Supplementary Note: Side-chain substitutions in a helical minibinder against an anti-sigma factor antagonist from Amycolatopsis

The surface covered by the binder is a mixed one: a greasy strip edged with serines and alanines, with acidic residues at one end and arginines at the other. It belongs to an anti-sigma factor antagonist from Amycolatopsis, a member of a protein family that helps bacteria control transcription. The binder is a 69-residue helical minibinder. Every structure and every change in binding described here is computed by a model; none has been measured.

Target sequence: MAFDTEAAQPTPLAMTATEHPHDAITIEVAGDVDAATSPRLRARLRDLVESRPSAVVVDMTAVGFCDSSGLSVLVQLNRYCTESGIALSIRPSKVVRRAIELTGLLATLTMAD
Starting binder sequence: MLTPEEEEEEELMKRLLIAFVRNAGAEMRKDGVSREVREEYAERIARSVRLALPDSEPLVPLVYRYFLN

A model of the two together, with the target as the first chain:
């Protein structure tokens, strides 16, 4: 029986935060963002913004899958940052940009291309 | 028991889900994405719905419809 190669496995979520001058933070996000991984992403982002940095860049250029769970995290983060005076921007992968476009969030989220 | 914050998040996810599957499914079919790939995508989304939106289980058939029809 030929072994089926369709069994692609979800890519685990990996996150790395870097602090920059002028109270700015970049968090690099890699892997898949779905309902199984988005709670960890949400928790990490909440922790990062508790210190009220001046700016946060969420670098999602290495994200290969993003659904409504991931978009929900971004929308909620954006609301918090707006209310808190934090400059938020998203550096998207093709997949993340497309998800943002298809849900009408381009007017809501700031892209950092 | 859902807190008010959790209830708001669930409603946001539901709204984003509907917009996403409707538009992504239509685009994939238009772009000629194979049925096999569309089915895999629908299955991943369905798993997310079951995990994150359990009281919205009736949306699972809609997810499949948008990606496979």
């Amino acid at each position: 029986m030929a072994f089926d190669t369709e069994a692609a496995q979800p890519t685990p979520l990996a996150m790395t935060a870097t602090e920059h001058p002028h109270d700015a933070i970049t968090i690099e996000v890699a892997g898949d963002v779905d309902a199984a991984t988005s709670p960890r992403l949400r928790a990490r982002l909440r922790d990062l913004v508790e210190s009220r940095p001046s700016a946060v860049v969420v670098d999602m250029t290495a994200v290969g899958f993003c659904d409504s769970s991931g978009l929900s995290v971004l929308v909620q983060l954006n609301r918090y940052c707006t209310e808190s005076g934090i400059a938020l921007s998203i550096r998207p992968s093709k997949v993340v940009r497309r998800a943002i476009e298809l849900t009408g969030l381009l007017a809501t989220l700031t892209m950092a291309d | 028991m859902l807190t008010p914050e959790e209830e708001e998040e669930e409603e946001l996810m539901k709204r984003l889900l509907i917009a996403f599957v409707r538009n992504a499914g239509a685009e994939m079919r238009k772009d000629g994405v194979s049925r096999e790939v569309r089915e895999e995508y629908a299955e991943r989304i369905a798993r997310s719905v079951r995990l994150a939106l359990p009281d919205s289980e009736p949306l699972v058939p809609l997810v499949y419809r948008y990606f496979l029809n």

Two binder helices make the starting interface. On helix 1, Leu12, Met13 and Leu16 lie against target residues Ser68, Ser69, Leu71, Ser72, Val75 and Leu105, while Phe20 rests on target Asp67, Ala99 and Thr103. Binder Glu8, Glu9 and Glu27 form salt bridges with target Arg79, Arg42 and Arg98, and the side chain of binder Asn23 hydrogen-bonds to the backbone of target Leu102. On helix 2, binder Arg44 pairs with target Asp32 and Asp34, Tyr41 and Ile45 cover target Phe65, Ser48 hydrogen-bonds to target Asp67 and the backbone of Ala35, and Leu51 touches target Ala35 and Ala36. This design is the first current lead.

Trial 1 combines asparagine 23 to phenylalanine with serine 48 to tyrosine, and the pair is predicted to bind far worse than the current lead, which stays in place. Both original side chains hydrogen-bond to the target, Asn23 to the backbone of Leu102 and Ser48 to Asp67 and the backbone of Ala35. The model finds no reliable arrangement for the variant, so its new contacts cannot be read. Two bulky aromatic rings in place of small polar groups may simply not fit, though the trial cannot separate them.

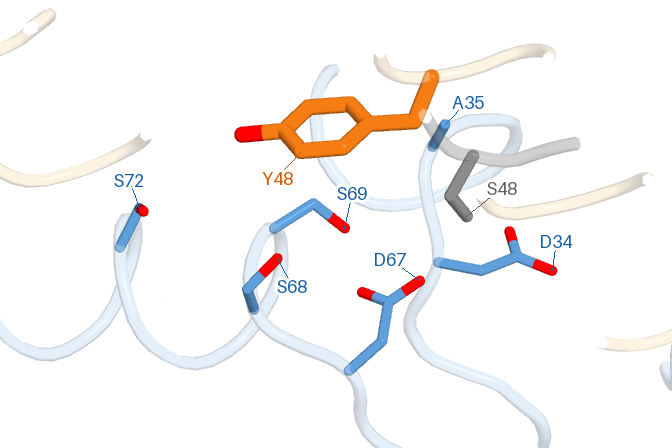
Close-up of serine 48 to tyrosine, with the old side chain gray, the new one orange, and target residues including Ala35, Asp67 and Ser69 blue. Throughout, dashed lines are the polar contacts of just the one model drawn; the text goes by what most predictions agree on, which may be fewer bonds.

In trial 2 the substitutions are leucine 12 to methionine, glutamate 40 to methionine and isoleucine 45 to arginine. The predicted effect is strongly negative, and the lead is unchanged. Met12 still touches target Ser72 and Val75, and position 40 has no steady contact before or after. Arg45 keeps target Phe65 and Asp67 and adds a salt bridge with target Glu6, yet binder Tyr41 loses Phe65 and Leu51 loses Ala35 and Ala36. The new charge perhaps costs more in this neighborhood than its salt bridge returns.

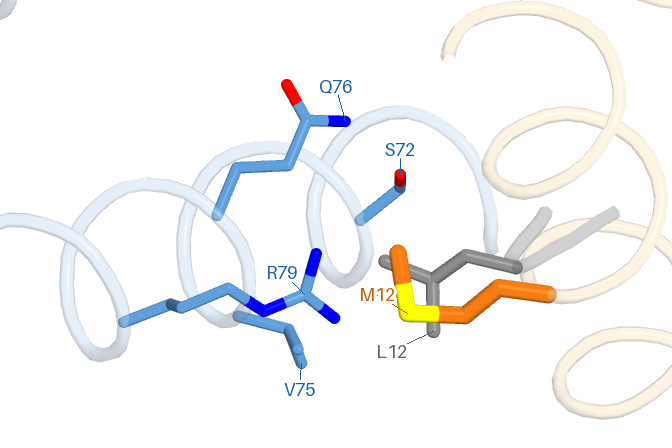
Close-up of leucine 12 to methionine, with target residues Ser72, Val75, Gln76 and Arg79.

Trial 3 changes leucine 12 to lysine and leucine 51 to valine, and together they are expected to reduce affinity by a large margin; the lead remains. Leu12 sits against target Ser72 and Val75, and Leu51 against target Ala35 and Ala36. No dependable pose emerges for the variant. A likely contributor is the charge that Lys12 would bring to a greasy contact with Val75, but the shortened side chain at 51 changes at the same time.

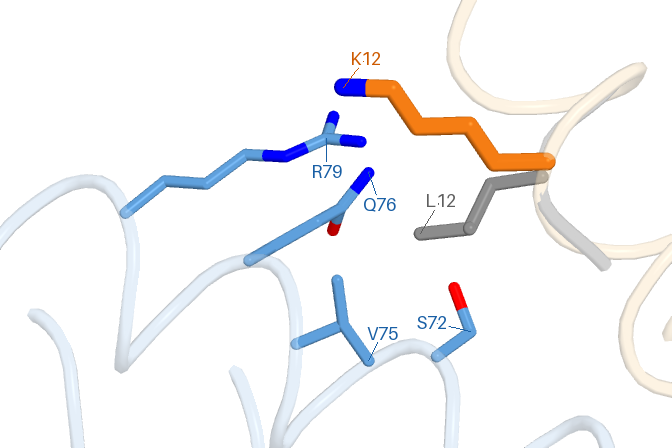
Close-up of leucine 12 to lysine, the variant laid onto the earlier design's pose, near target Ser72, Val75, Gln76 and Arg79.

With glutamate 40 to leucine and arginine 44 to leucine, trial 4 is predicted to bind far worse, so nothing is carried forward. Glu40 has no steady partner on the target. Arg44, by contrast, forms salt bridges with target Asp32 and Asp34 and also covers Phe65. Leucine cannot pair with acids, which may be why the model no longer places the binder with confidence.

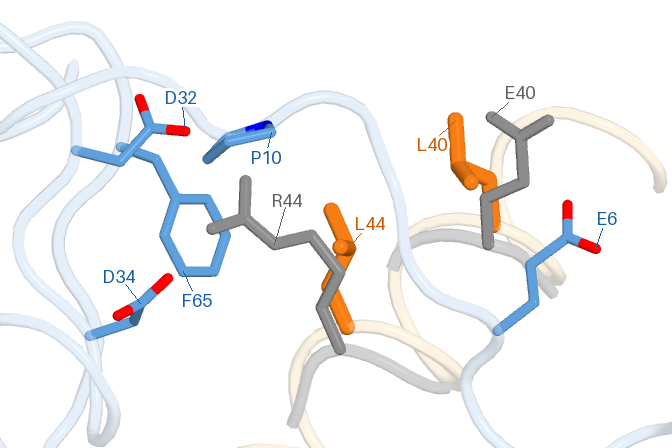
Close-up of arginine 44 to leucine and glutamate 40 to leucine, with target residues including Asp32, Asp34 and Phe65.

Trial 5 rewrites the start of helix 1: glutamate 5 to methionine, glutamate 8 to leucine and glutamate 9 to serine. The predicted effect is close to neutral, and the current lead is kept. The salt bridges from Glu8 to target Arg79 and from Glu9 to target Arg42 disappear. In exchange, Met5 covers target Arg42, Leu45, Arg46, Gln76 and Leu77, and Leu8 covers target Ser72, Val75, Gln76 and Arg79. Gained greasy contact plausibly offsets lost charge pairing here, along with some contacts given up by binder Leu12 and Leu16.

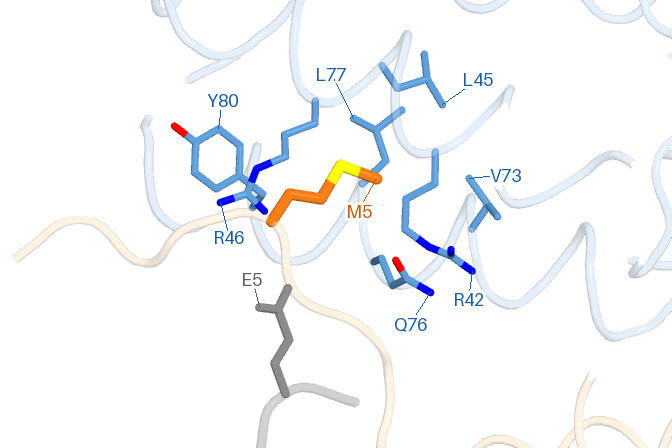
Close-up of glutamate 5 to methionine, the old binder laid onto the new pose, with target residues including Arg42, Arg46, Gln76 and Leu77.

Trial 6 brings in methionine 13 to asparagine and leucine 16 to serine, and its predicted effect is negative and large. The lead stands. Met13 touches target Ser69 and Ser72, while Leu16 reaches target Ser68, Leu71, Ser72 and Leu105. The model gives no trustworthy pose for the variant. Two polar side chains in place of two greasy ones probably weaken the middle of helix 1, without showing which matters more.

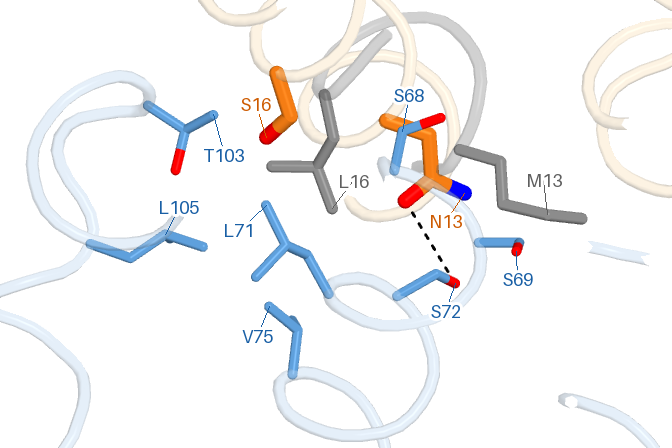
Close-up of leucine 16 to serine and methionine 13 to asparagine, with target residues including Ser69, Leu71, Ser72 and Leu105.

Glutamate 40 to histidine and serine 48 to tyrosine make up trial 7, which is predicted to bind far worse than the unchanged lead. His40 gains a hydrogen bond to the backbone of target Ala8 and touches Pro10. Tyr48 gives up both of serine's hydrogen bonds and lies on target Ala35, Ser68 and Ser69 instead, while binder Leu51 loses Ala35 and Ala36. The larger ring at position 48 may crowd its neighbors, though His40 shares in the result.

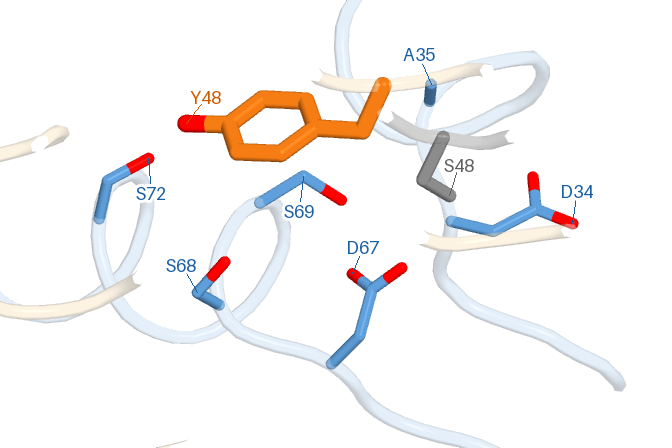
Close-up of serine 48 to tyrosine, with target residues including Ala35, Asp67, Ser68 and Ser69.

Trial 8 consists of leucine 17 to tyrosine, tyrosine 41 to arginine and alanine 52 to isoleucine, a set expected to reduce affinity plainly; the lead does not move. Residue 17 grazes target Ser68 before and after. Ile52 gains firmer contact with target Ala35 and Ser69, but Arg41 no longer covers target Phe65. Replacing an aromatic ring with a charged chain beside a phenylalanine could explain part of the loss.

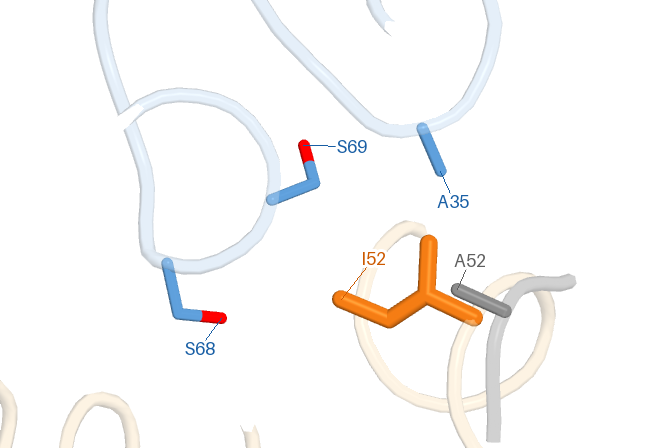
Close-up of alanine 52 to isoleucine, with target residues Ala35, Ser68 and Ser69.

In trial 9, alanine 24 becomes methionine and isoleucine 45 becomes glutamate. The variant is predicted to bind worse, and the lead is retained. Met24 gains target Phe3 and a fuller contact with Leu102. Glu45 hydrogen-bonds to target Ser68 but loses Phe65 and lies close to target Asp67, an acid beside an acid. That repulsion is a reasonable suspect, although the salt bridge from binder Glu9 to target Arg42 is lost as well.

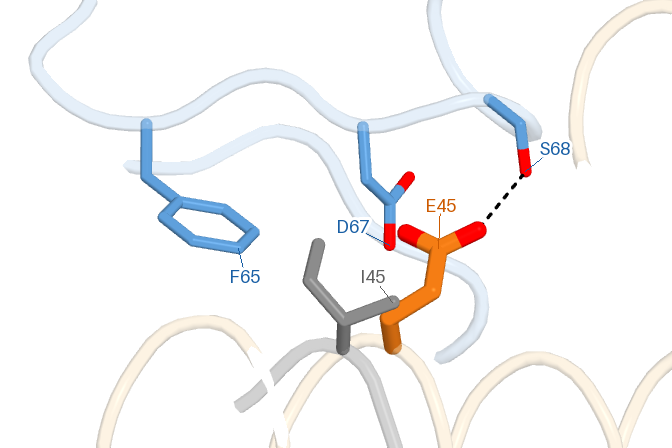
Close-up of isoleucine 45 to glutamate, with target residues Phe65, Asp67 and Ser68.

Trial 10 joins glutamate 5 to aspartate, arginine 15 to tyrosine and serine 48 to phenylalanine, and it is predicted to bind far worse; the lead holds. Positions 5 and 15 have no steady contact in the variant. Phe48 touches target Ala35, Asp67, Ser68 and Ser69 but cannot replace serine's side-chain hydrogen bonds. The whole binder also shifts, which fits a poorly accommodated ring at 48 but does not prove it.

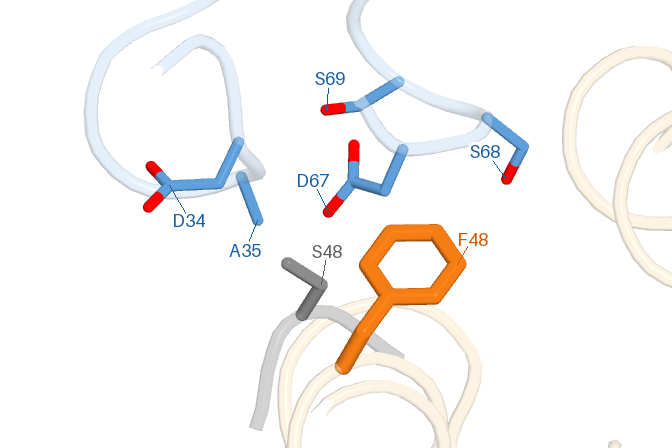
Close-up of serine 48 to phenylalanine, with target residues Asp34, Ala35, Asp67, Ser68 and Ser69.

Trial 11 applies glutamate 5 to arginine, leucine 12 to valine and isoleucine 45 to alanine. Affinity is expected to fall sharply, and the lead is not replaced. Val12 only grazes target Val75 and no longer covers Ser72, and Ala45 makes no steady contact where isoleucine covered target Phe65 and Asp67. The pose shifts, and the salt bridge from binder Glu9 to target Arg42 goes. Smaller greasy side chains at 12 and 45 probably leave less surface buried.

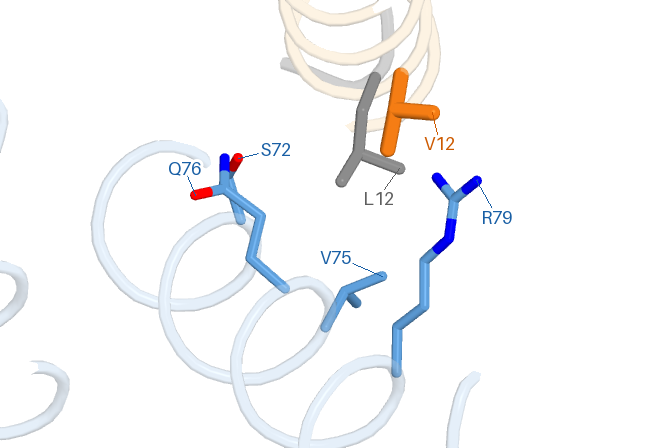
Close-up of leucine 12 to valine, with target residues Ser72, Val75, Gln76 and Arg79.

For trial 12 the substitutions are leucine 16 to glycine and glutamate 36 to tyrosine, with a large negative predicted effect and no change of lead. Glu36 has no steady contact with the target. Leu16 touches target Ser68, Leu71, Ser72 and Leu105, and glycine has no side chain to do so. The model offers no confident placement, and the loss of greasy contact at 16 is the likelier reason.

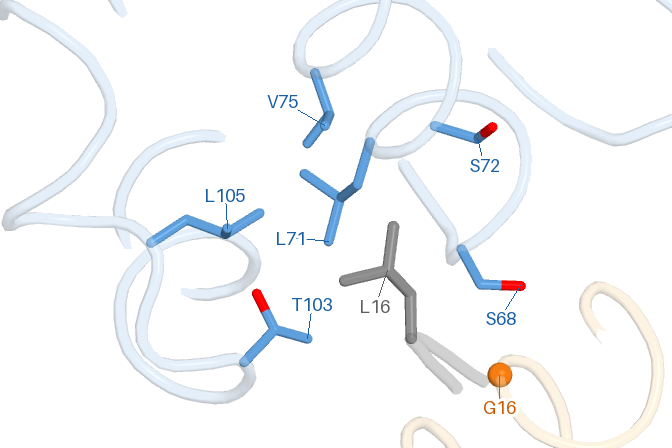
Close-up of leucine 16 to glycine, with target residues including Ser68, Leu71, Ser72 and Leu105.

Trial 13 introduces methionine 13 to isoleucine and alanine 19 to lysine, and the pair is predicted to bind better. Both are carried forward in a new current lead. Ile13 touches target Ser68 rather than Ser69 and Ser72, and Lys19 keeps alanine's contact with target Thr103. Binder Glu9 loses Gln76 and Ile45 loses Asp67, so the listed contacts do not explain the gain, nor can it be assigned to either substitution.

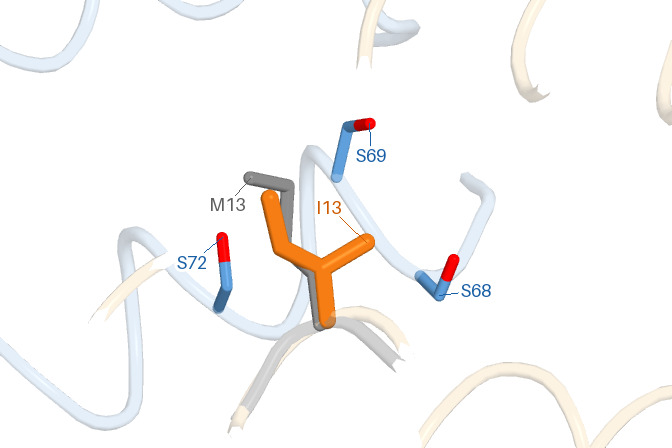
Close-up of methionine 13 to isoleucine, with target residues Ser68, Ser69 and Ser72.

Trial 14 builds on that lead with glutamate 9 to arginine, phenylalanine 20 to leucine and glutamate 57 to aspartate. It too is expected to enhance affinity, and all three substitutions join the current lead. Leu20 keeps target Ala99, Leu102 and Thr103 and adds Asp67, so a smaller greasy side chain suits this site at least in this company. Arg9 swaps a salt bridge for a like charge near target Arg42, which would not by itself suggest a gain. Residue 57, in a loop, has no steady contact either way.

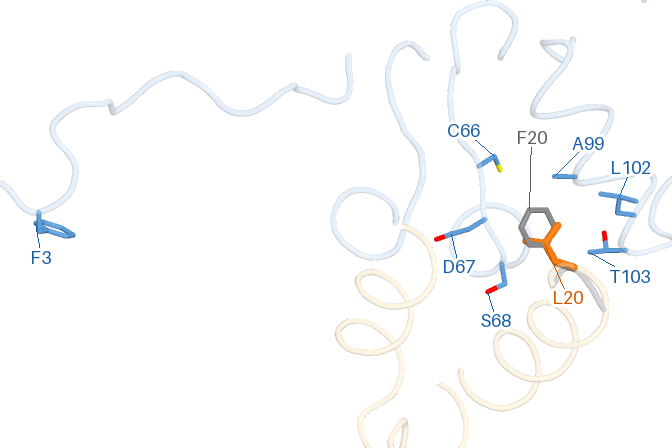
Close-up of phenylalanine 20 to leucine, with target residues including Asp67, Ala99, Leu102 and Thr103.

Trial 15 tests leucine 51 to arginine with valine 63 to isoleucine, and the predicted effect is about neutral, leaving the lead as it is. Arg51 still lies along target Ala35 and Ala36, as leucine does. Residue 63, on helix 3, has no steady contact before or after. The long arginine chain apparently covers the two alanines well enough.

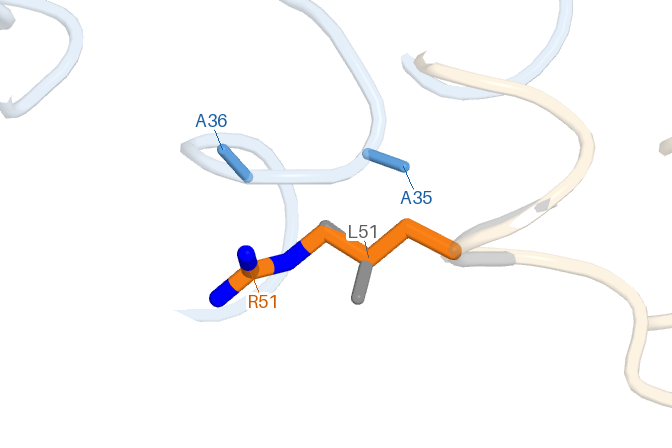
Close-up of leucine 51 to arginine, with target residues Ala35 and Ala36.

Trial 16 repeats leucine 51 to arginine and valine 63 to isoleucine and adds glutamate 40 to arginine. The variant is predicted to bind about as well as the current lead, which is kept. Arg51 again rests on target Ala35 and Ala36, and neither residue 40 nor residue 63 has a steady partner. Since glutamate 40 to arginine is the only difference from the previous variant, reversing that charge appears to matter little here.

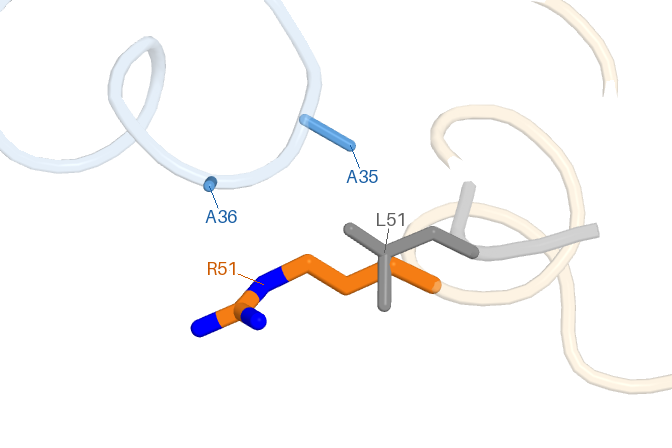
Close-up of leucine 51 to arginine in the variant that also changes residue 40, with target residues Ala35 and Ala36.

In trial 17, glutamate 5 to arginine accompanies tyrosine 41 to arginine, and the predicted effect is negative and large; the lead stays. Glu5 only grazes target Arg46, whereas Tyr41 covers target Phe65. The model finds no reliable pose. Losing the aromatic ring beside Phe65 may contribute, as may a new positive charge close to an arginine.

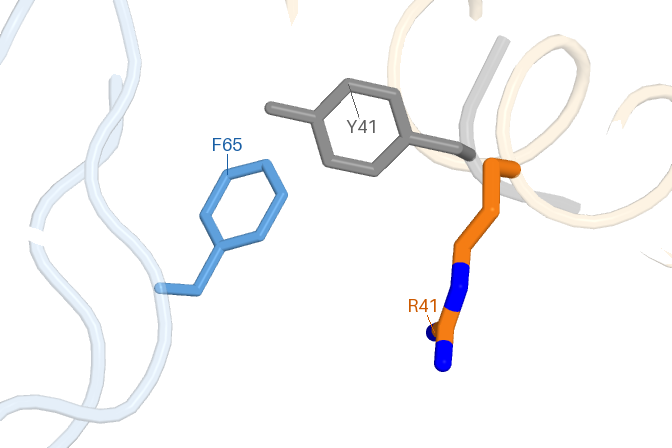
Close-up of tyrosine 41 to arginine, the variant laid onto the earlier design's pose, near target Phe65.

Trial 18 pairs glutamate 27 to tyrosine with tyrosine 41 to phenylalanine, and it is predicted to bind far worse than the retained lead. Tyr27 cannot replace glutamate's salt bridge with target Arg98, and Phe41 loses target Phe65 despite keeping an aromatic ring. The pose shifts, taking binder Leu16 off target Leu105 and breaking the pairing of binder Arg44 with target Asp34. The lost charge at 27 is a plausible trigger, but the two substitutions remain entangled.

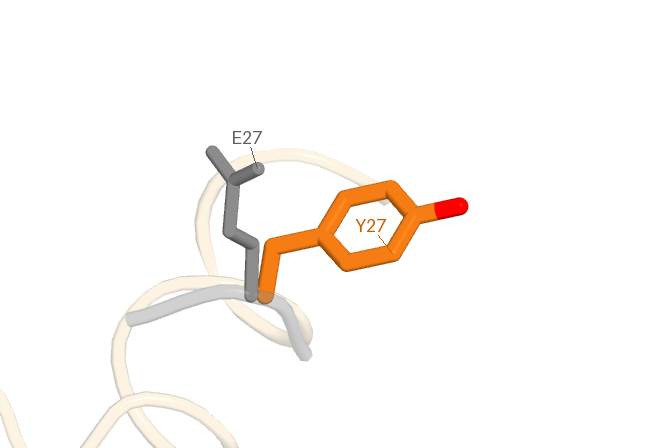
Close-up of glutamate 27 to tyrosine, the old binder laid onto the new pose, with no target residue near enough to be drawn.

Trial 19 takes valine 49 to alanine and leucine 51 to arginine, and no meaningful change in affinity is predicted, so the lead is unaltered. Residue 49 has no steady contact in either form. Arg51 keeps target Ala35 and Ala36, and binder Ile45 regains Phe65. That extra contact brings no clear predicted benefit.

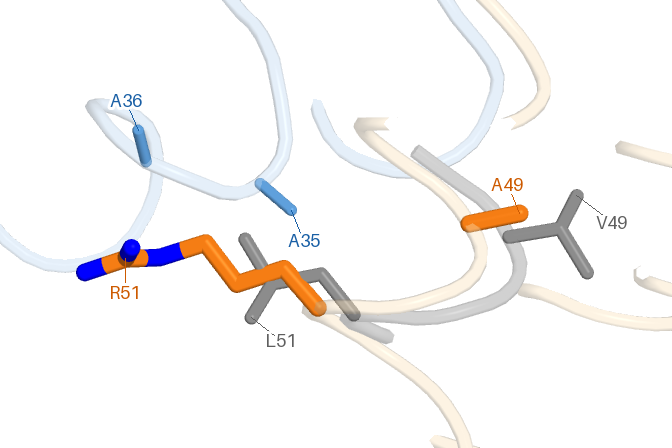
Close-up of leucine 51 to arginine and valine 49 to alanine, with target residues Ala35 and Ala36.

The overall best design is therefore the lead from trial 14, which carries methionine 13 to isoleucine, alanine 19 to lysine, glutamate 9 to arginine, phenylalanine 20 to leucine and glutamate 57 to aspartate. It is predicted to bind far better than the starting design, and the model is confident of its interface.

Final binder sequence: MLTPEEEEREELIKRLLIKLVRNAGAEMRKDGVSREVREEYAERIARSVRLALPDSDPLVPLVYRYFLN

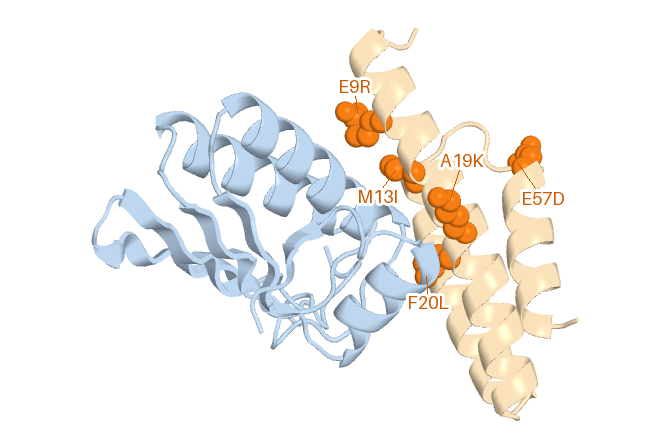
The whole final complex, with the target pale blue, the binder pale orange and the side chains that differ from the start shown as orange spheres.

Taken together, the predictions favor a binder that meets this target with a greasy ridge on helix 1 and a more polar, precisely sized helix 2. Leucine is favored at position 12, against target Ser72 and Val75, and at 16, against Leu71 and Leu105; every replacement tried at either site comes out far worse, always with other changes alongside. Leucine also serves at 20, near target Ala99, Leu102 and Thr103. Glutamate at 27 suits target Arg98, and arginine at 44 suits target Asp32 and Asp34. Position 41 favors tyrosine over arginine or phenylalanine beside target Phe65, and position 48 favors a small serine that can hydrogen-bond, since large aromatic rings there fare badly in three different combinations. Asparagine at 23 is best kept for its hydrogen bond, though only one variant tests it.

Other places look more forgiving. Position 51 accepts arginine as readily as leucine over target Ala35 and Ala36, and the salt bridge from glutamate 9 seems dispensable, since serine and arginine there both appear in variants that hold or improve the predicted affinity. What to avoid, as far as these combined substitutions can show, is charge or lost bulk in the greasy center of helix 1, acid near target Asp67, and loss of the charged partners for Arg98, Asp32 and Asp34.